# Side-chain chemistry of a minibinder against Suden_0039

The site considered here, on the bacterial nucleotide-binding protein Suden_0039, posed a problem of mixed chemistry. Acidic and basic side chains lay close together on a largely helical surface, with only a few hydrophobic groups among them. A binder had to find packing there while accommodating charges of both signs.

Target sequence: MAKEYSFDISAKIDMQSFKNAINLVDKEVANRYDFKGTTYEVDYKEKDKLLVMVASSDNKLDALKDIVITKLLKQNLSSKVLEEQKTENSSGNNRKVTFKIVDYIESKEAKKIAAEIKNLKLKVTAQIEGDSIRVKGAKLDDLQKVIATIRSMEWEAPLVFENMR

Starting binder sequence: MTLAEEYSERMAELAEKQLDAIVELVERAKSEEIRRRALALGGKLLSDIQKDFLDIASATDDEQARENLKVYFKLAERRIERFREEFRNQ

This is the structural model for those sequences.
């Protein structure tokens, strides 16, 4: 009997994990000695899908960025969920950075992923469905090879591989 | 989370606590000599962290754990360098 396996490639963010990561950032910055007495802000604008951060210098702003990366990793989130939009001056000689929260795969990139799957010349199909890619095949080993290959390549989107069935 | 991934996260937490202590020493130092020595201790800590991360990376075949260790080390290195820059710019 032929059984068909499938999984999805997407950039969906587990928002509870993301909120947990931001809470951990807040806790660390509040306890870090190097931020005491300085202006700083970490503002997650959920409805706008933005993360806005302020610090008293470029060095401290970079420290905030690194703290965010660390906490995202602890929540099993890629740093690619944040796309830096701009850094600019803020009041009081402060520096402000705005990040867009990326929870999608660009259409052009989705087509590239599908093409790379086809180039493996495995008996699998890759179908773009909205902002995700469904991969189907008769052999679980083939699907695992697809996952390993796509994961080993560089992509702009924060890819997740889920719903193996 | 695999055991290797959990171990990597625990290693990174310990490294961060040590870096916190070094940073506090630099900020509280009352003399340039003590501040300079605290920064040198930070450099030695980075060397020790790198060795520990390399030992773990060579002992596991978990590619995700290896990648996480590389990120954690790079971030620790950046943290120490930022404080060196602030010291030079006094």

The starting design, a 90-residue minibinder, faced the site with its first and third helices. All structures and binding outcomes described here were computed, and none was measured. Each trial was made from, and compared with, the best design so far, termed the baseline. Residues belong to the binder unless identified as the target's.

## The two contact helices

The first trial put proline in place of Asp20, isoleucine in place of Val23 and lysine in place of Arg79. The variant was predicted to lose much of its affinity, and it could not be placed reliably on the target. Asp20 and Arg79 had bordered target Arg32, while Val23 had rested on target Asp34. Proline may have distorted helix 1, although its effect was not isolated.

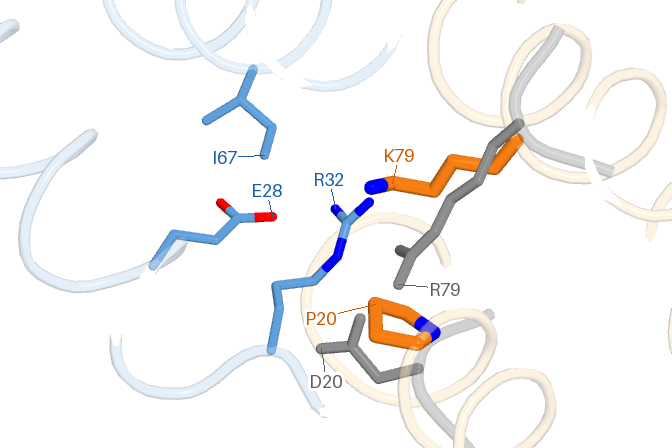
Lysine 79 and proline 20, laid onto the earlier design's pose near target Glu28, Arg32 and Ile67, with old side chains gray, new ones orange and target residues blue. In every panel, a dashed line is a polar contact in that particular model; the text goes by what most predictions agree on, which may be fewer bonds.

With aspartate in place of Glu13, the binder was expected to bind more tightly than the baseline. Both acids formed a salt bridge with target Lys74, so the contacts alone did not explain the gain. The shorter side chain may have held its charge in position with less flexibility. Asp13 was carried forward.

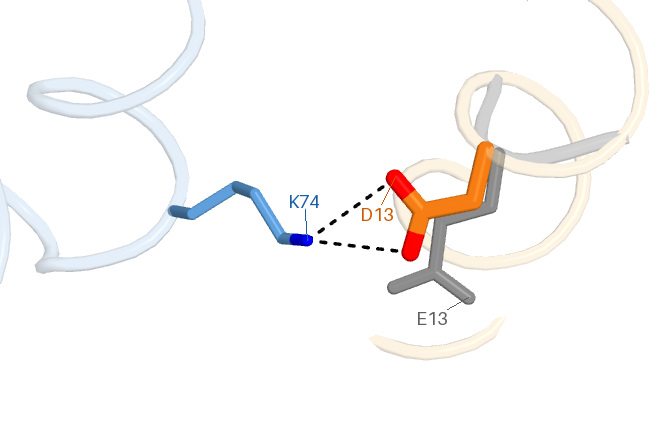
Aspartate in place of Glu13, beside target Lys74.

For isoleucine in place of Val71, computed affinity stayed about level. Either side chain packed against target Leu73. New polar contacts, from Glu16 to target Lys71 and from Glu24 to target Tyr33, brought no evident advantage, and valine was retained.

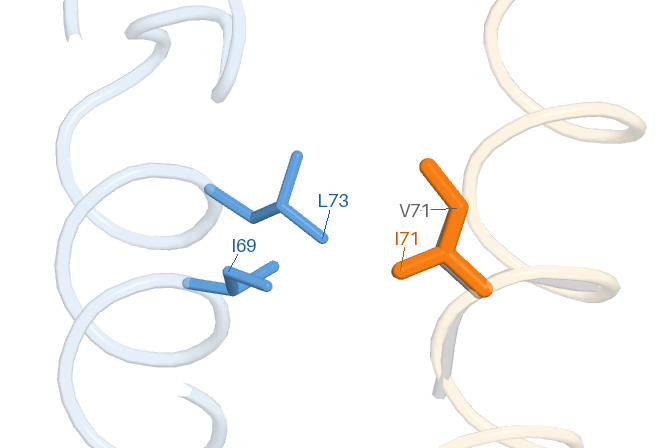
Isoleucine in place of Val71, with target Ile69 and Leu73.

Threonine in place of Val71, alanine in place of Leu75 and lysine in place of Arg78 were together predicted to reduce affinity. Thr71 still met target Leu73, and Lys78 paired with target Asp62 as well as Asp66. Ala75, however, gave up the leucine's packing on target Asp66 and Ile69. The additional salt bridge apparently did not compensate for the combined changes, and none was kept.

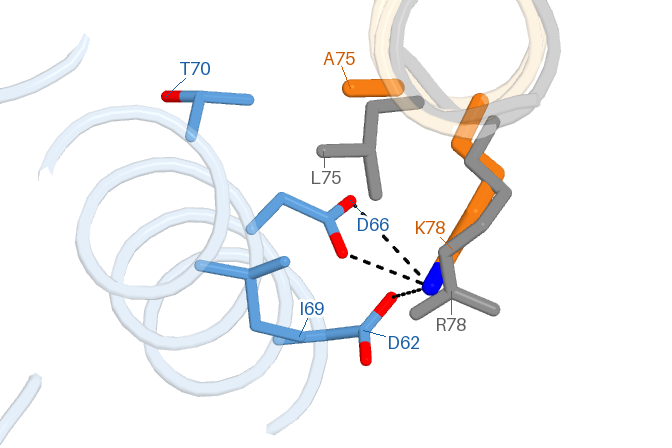
Lysine 78 and alanine 75, facing target Asp62, Asp66, Ile69 and Thr70.

The next trial combined glutamate in place of Asp13, isoleucine in place of Val23 and glutamate in place of Tyr72. This variant was expected to bind far less tightly, and its modelled position was uncertain. Besides reversing the earlier gain, it put a charge where an aromatic ring had covered target Thr70 and Leu73, a plausible further cost.

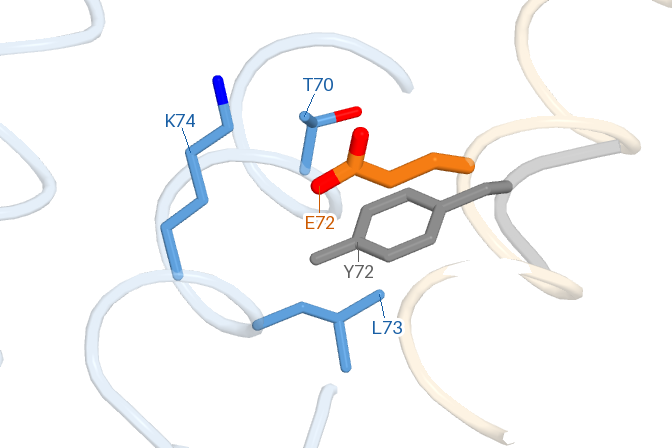
Glutamate in place of Tyr72, near target Thr70, Leu73 and Lys74.

## The loop and helix around target Tyr33

For tyrosine in place of Glu27, predicted affinity rose. The glutamate had packed only on target Tyr33, whereas the tyrosine extended to target Asp34 and hydrogen-bonded to target Lys60. A ring bearing a hydroxyl probably suited this partly aromatic, partly charged patch. Glu16 also gained a salt bridge with target Lys74, and the variant became the baseline.

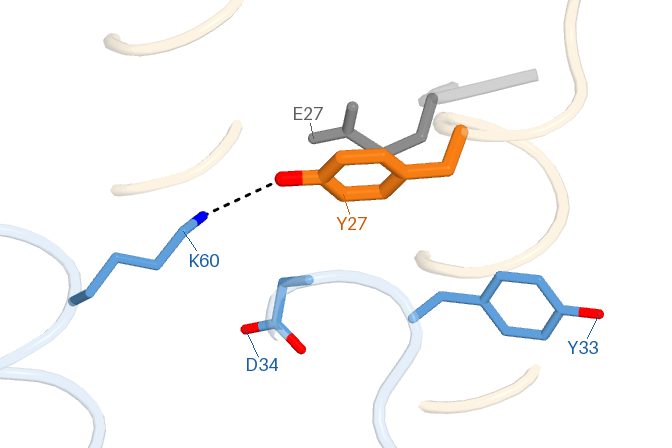
Tyrosine in place of Glu27, with target Tyr33, Asp34 and Lys60.

A variant with alanine in place of Val26, isoleucine in place of Val71 and threonine in place of Arg79 was predicted to suffer a large loss of affinity. Position 26 made no persistent target contact, and Ile71 had been tolerated earlier. Suspicion therefore fell on Thr79, which no longer reached target Arg32. The neighbouring Phe83 also lost its packing on target Asp34.

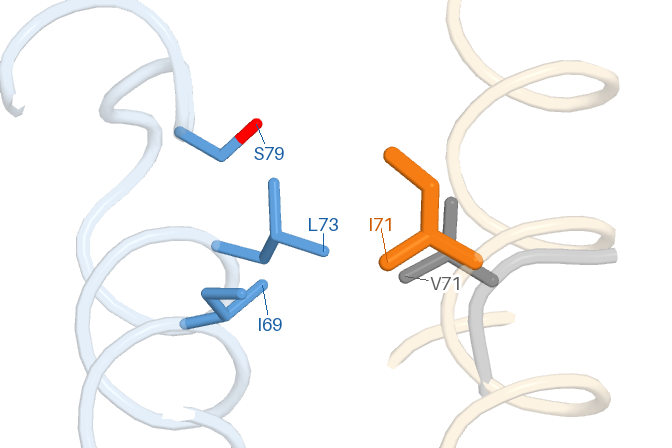
Isoleucine in place of Val71, among target Ile69, Leu73 and Ser79.

Arginine in place of Glu16, glutamate in place of Tyr27 and glutamate in place of Arg79 gave a variant expected to bind much more weakly, with no dependable binding mode. On paper, the charge reversals relieved repulsions between Glu16 and target Glu28 and between Arg79 and target Arg32. Yet they removed the Glu16 salt bridge to target Lys74, and the tyrosine's contacts were sacrificed too. Simple charge matching was a poor guide to this combination.

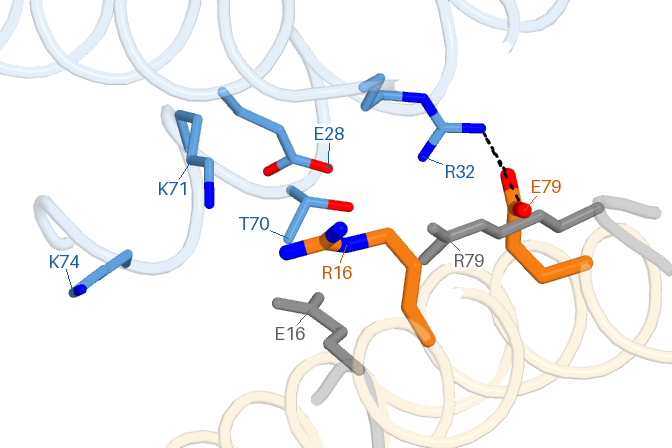
Arginine 16 and glutamate 79, with target Glu28, Arg32, Thr70, Lys71 and Lys74.

For threonine in place of Arg79 alone, computed affinity fell steeply. Threonine only grazed target Arg32, against which the arginine had packed despite their shared charge. Arginine side chains can stack through their flat guanidinium groups, and such packing may have outweighed the repulsion. This replacement could by itself account for the loss in the earlier combination containing it.

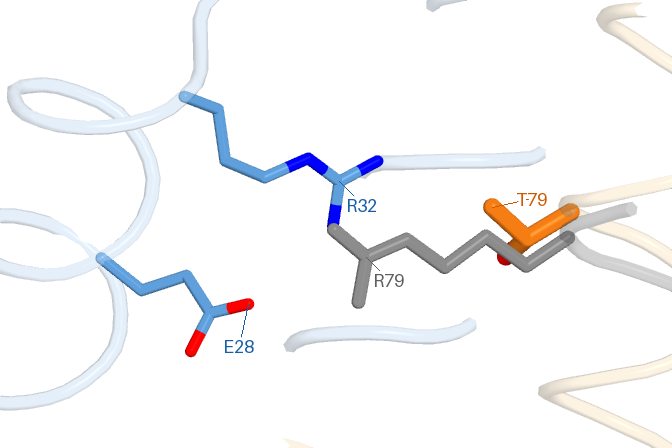
Threonine in place of Arg79, near target Glu28 and Arg32.

## The target helix bearing Asp66, Leu73 and Lys74

Isoleucine in place of Glu9, valine in place of Leu14 and glutamine in place of Asp48 were jointly predicted to increase affinity. Only position 9 lay against the target, where isoleucine, like glutamate, packed on Lys74, perhaps favouring the lysine's hydrocarbon stem. Tyr72 added contacts with target Thr70 and Lys74, and Met1 reached target Asn76, although Asn68 and Leu75 each lost some packing. No single replacement could be credited, and all three entered the baseline.

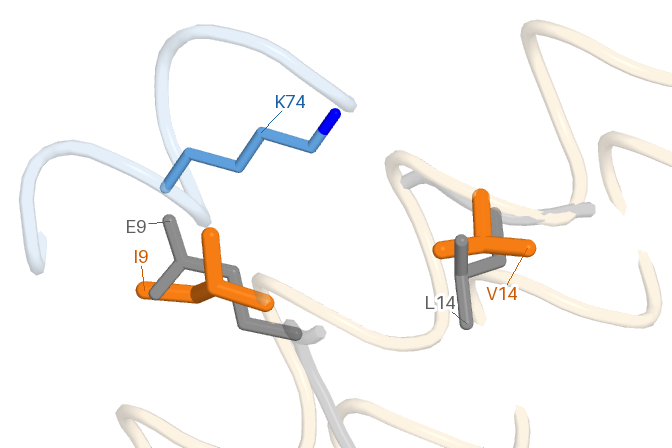
Isoleucine 9 and valine 14, shown with target Lys74.

With glutamate in place of Tyr72 as the only change, the binder was expected to bind far less tightly. The tyrosine had spanned target Thr70, Leu73 and Lys74, whereas glutamate merely brushed the first two and formed no salt bridge with the lysine. This patch appeared to need broad packing more than a complementary charge.

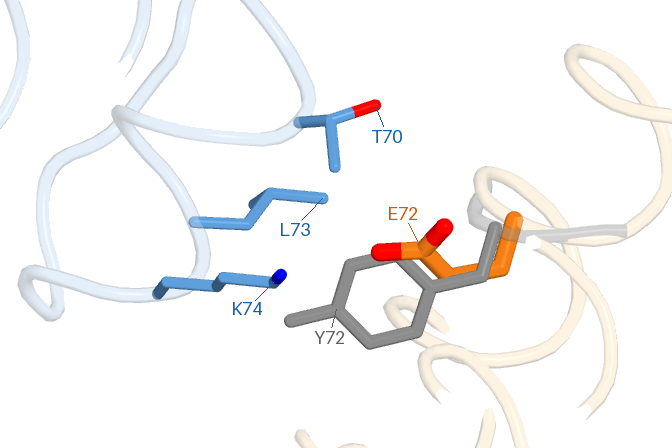
Glutamate in place of Tyr72, opposite target Thr70, Leu73 and Lys74.

For asparagine in place of Arg82, modelled affinity fell. Arginine had lain across target Asn59 and Ala63 and formed a salt bridge with target Asp66. The short, neutral amide kept only a marginal contact with target Asn59, suggesting that it supplied too little packing and pairing in return.

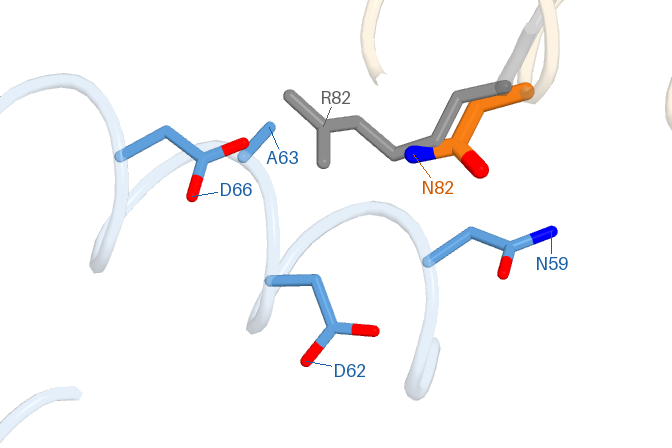
Asparagine in place of Arg82, with target Asn59, Asp62, Ala63 and Asp66.

Lysine in place of Ile9, tryptophan in place of Tyr27 and phenylalanine in place of Arg79 were predicted to cost a great deal of affinity, and no well-defined complex emerged. Lys9 would have brought a like charge to target Lys74, Trp27 lacked the hydroxyl presumed to bond to target Lys60, and Phe79 removed the arginine. These possible penalties could not be separated.

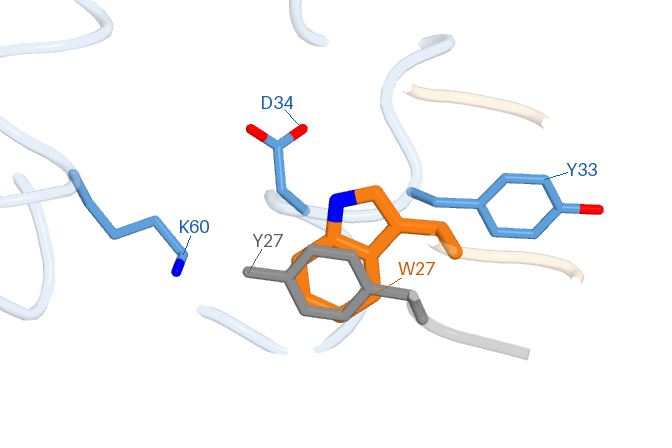
Tryptophan in place of Tyr27, near target Tyr33, Asp34 and Lys60.

The variant with lysine in place of Ala12, leucine in place of Glu63 and asparagine in place of Tyr72 was expected to bind much less tightly. Lys12 gained packing on target Thr70, and position 63 remained outside the interface. Asn72 kept none of the tyrosine's contacts, and Glu16 lost its salt bridge to target Lys74. Removal of the ring was the likeliest cause, given the result with glutamate.

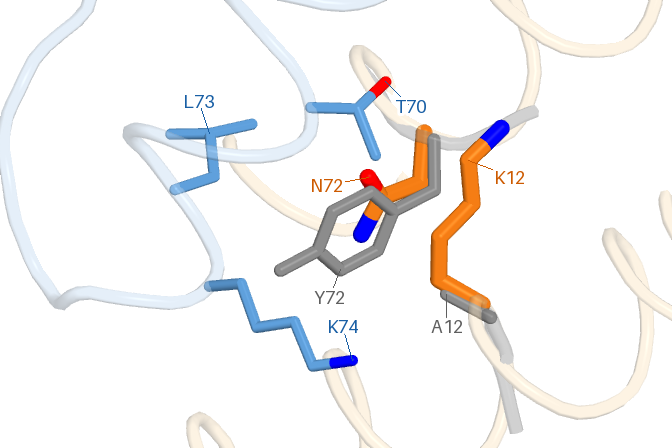
Asparagine 72 and lysine 12, with target Thr70, Leu73 and Lys74.

For methionine in place of Asp13, predicted affinity dropped sharply. Methionine packed against target Lys74 but could not form the salt bridge, and Tyr72 lost contact with target Thr70 and Lys74. The acid may therefore have helped to hold the lysine and the surrounding packing in register.

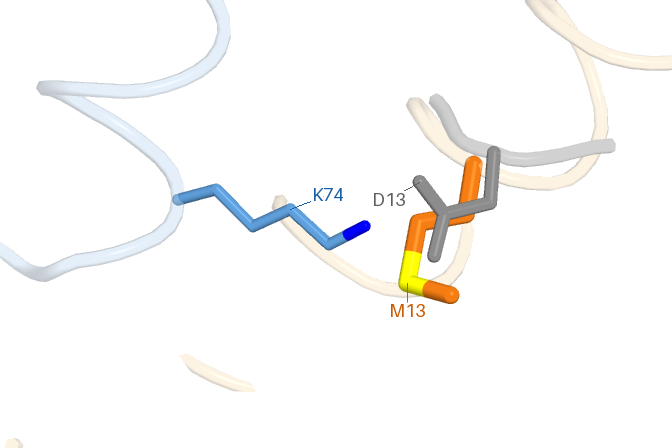
Methionine in place of Asp13, beside target Lys74.

## The flanks at target Tyr33 and Asp66

Leucine in place of Glu5, lysine in place of Arg28 and alanine in place of Leu75 were together predicted to improve affinity. Position 5 stayed at the fringe, near target Asn76. Lys28 preserved the packing on target Tyr33 and added a hydrogen bond to it. Ala75 packed on target Asp66 but not Ile69, while Asn68 regained target Leu73. All three were carried forward, with individual contributions unresolved. Alanine at position 75 had now appeared in both a gain and a loss, so leucine was evidently dispensable in some settings.

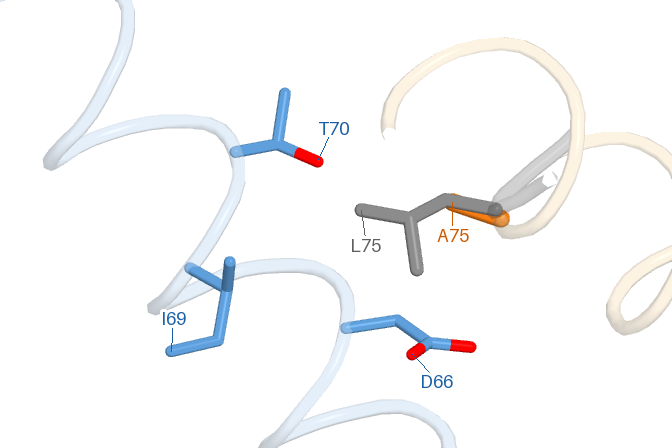
Alanine in place of Leu75, facing target Asp66, Ile69 and Thr70.

With leucine in place of Val23, isoleucine in place of Val71 and histidine in place of Arg82, the variant was expected to bind about as well as the baseline, which was retained. Leu23 made no lasting contact, and Ile71 stayed on target Leu73. His82 packed on target Asn59 but lost the arginine's other contacts, including the salt bridge to target Asp66 and a hydrogen bond to the backbone of target Asp62. A new hydrogen bond from Glu85 to target Asn59 may have compensated, so the salt bridge did not appear essential here.

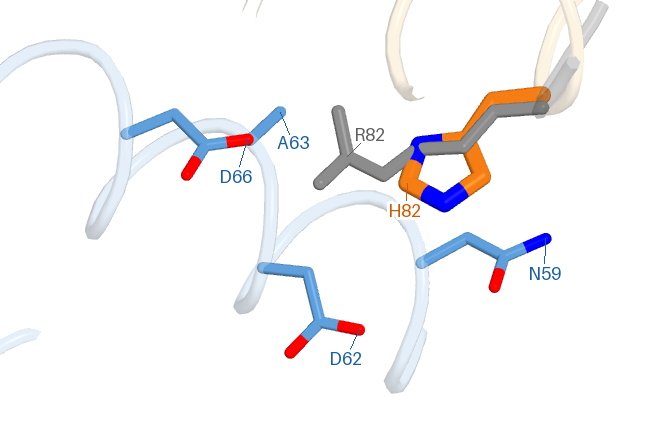
Histidine in place of Arg82, with target Asn59, Asp62, Ala63 and Asp66.

For glutamine in place of Ala12, serine in place of Lys28 and alanine in place of Glu85, computed affinity fell by a wide margin. Positions 12 and 85 had made only glancing contacts. Serine lost both the packing and the hydrogen bond to target Tyr33, and Tyr72 slipped from target Leu73 and Lys74. The shortening at position 28 was a plausible cause, though it was not tested alone.

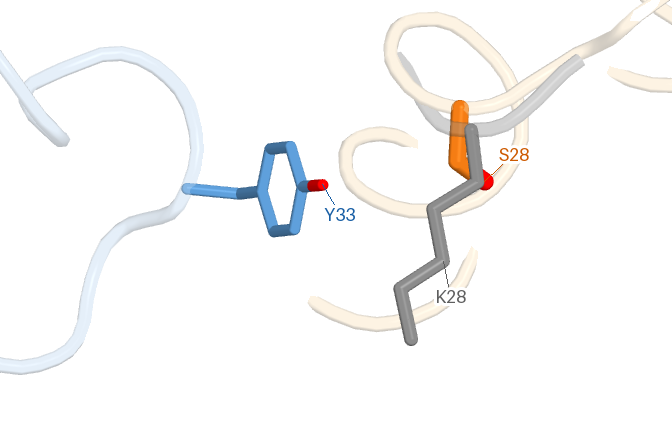
Serine in place of Lys28, near target Tyr33.

## The interface as a whole

The best design was the baseline established by Leu5, Lys28 and Ala75, which also carried Ile9, Asp13, Val14, Tyr27 and Gln48. It was predicted to bind far better than the starting design, through a confidently modelled interface.

Final binder sequence: MTLALEYSIRMADVAEKQLDAIVELVYKAKSEEIRRRALALGGKLLSQIQKDFLDIASATDDEQARENLKVYFKAAERRIERFREEFRNQ

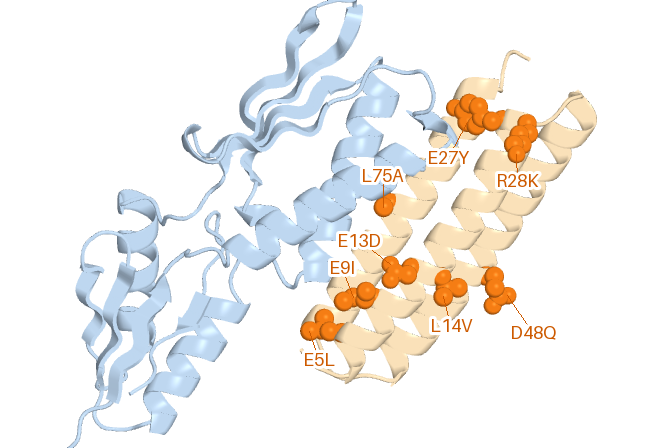
The final complex, with the target pale blue, the binder pale orange and side chains that differ from the start as orange spheres.

On helix 1, the predictions favoured a short acid at position 13 to pair with target Lys74, and tyrosine at position 27 to cover target Tyr33 and Asp34. With evidence only from combined replacements, they also favoured isoleucine at position 9 and a long side chain, such as lysine, at position 28.

On helix 3, they favoured tyrosine at position 72 across target Thr70, Leu73 and Lys74, with valine or isoleucine beside it at position 71. Arginine was preferred at position 79 against target Arg32, and every variant lacking it fared far worse. Position 82 suited arginine, although histidine was tolerated in one combination.

The changes to avoid, by these predictions, were removing the charge at position 13, exchanging the ring at position 72 for a smaller polar group, and shortening Arg79 to threonine or Arg82 to asparagine. Like charges in proximity were not sufficient grounds for replacing a side chain that packed well.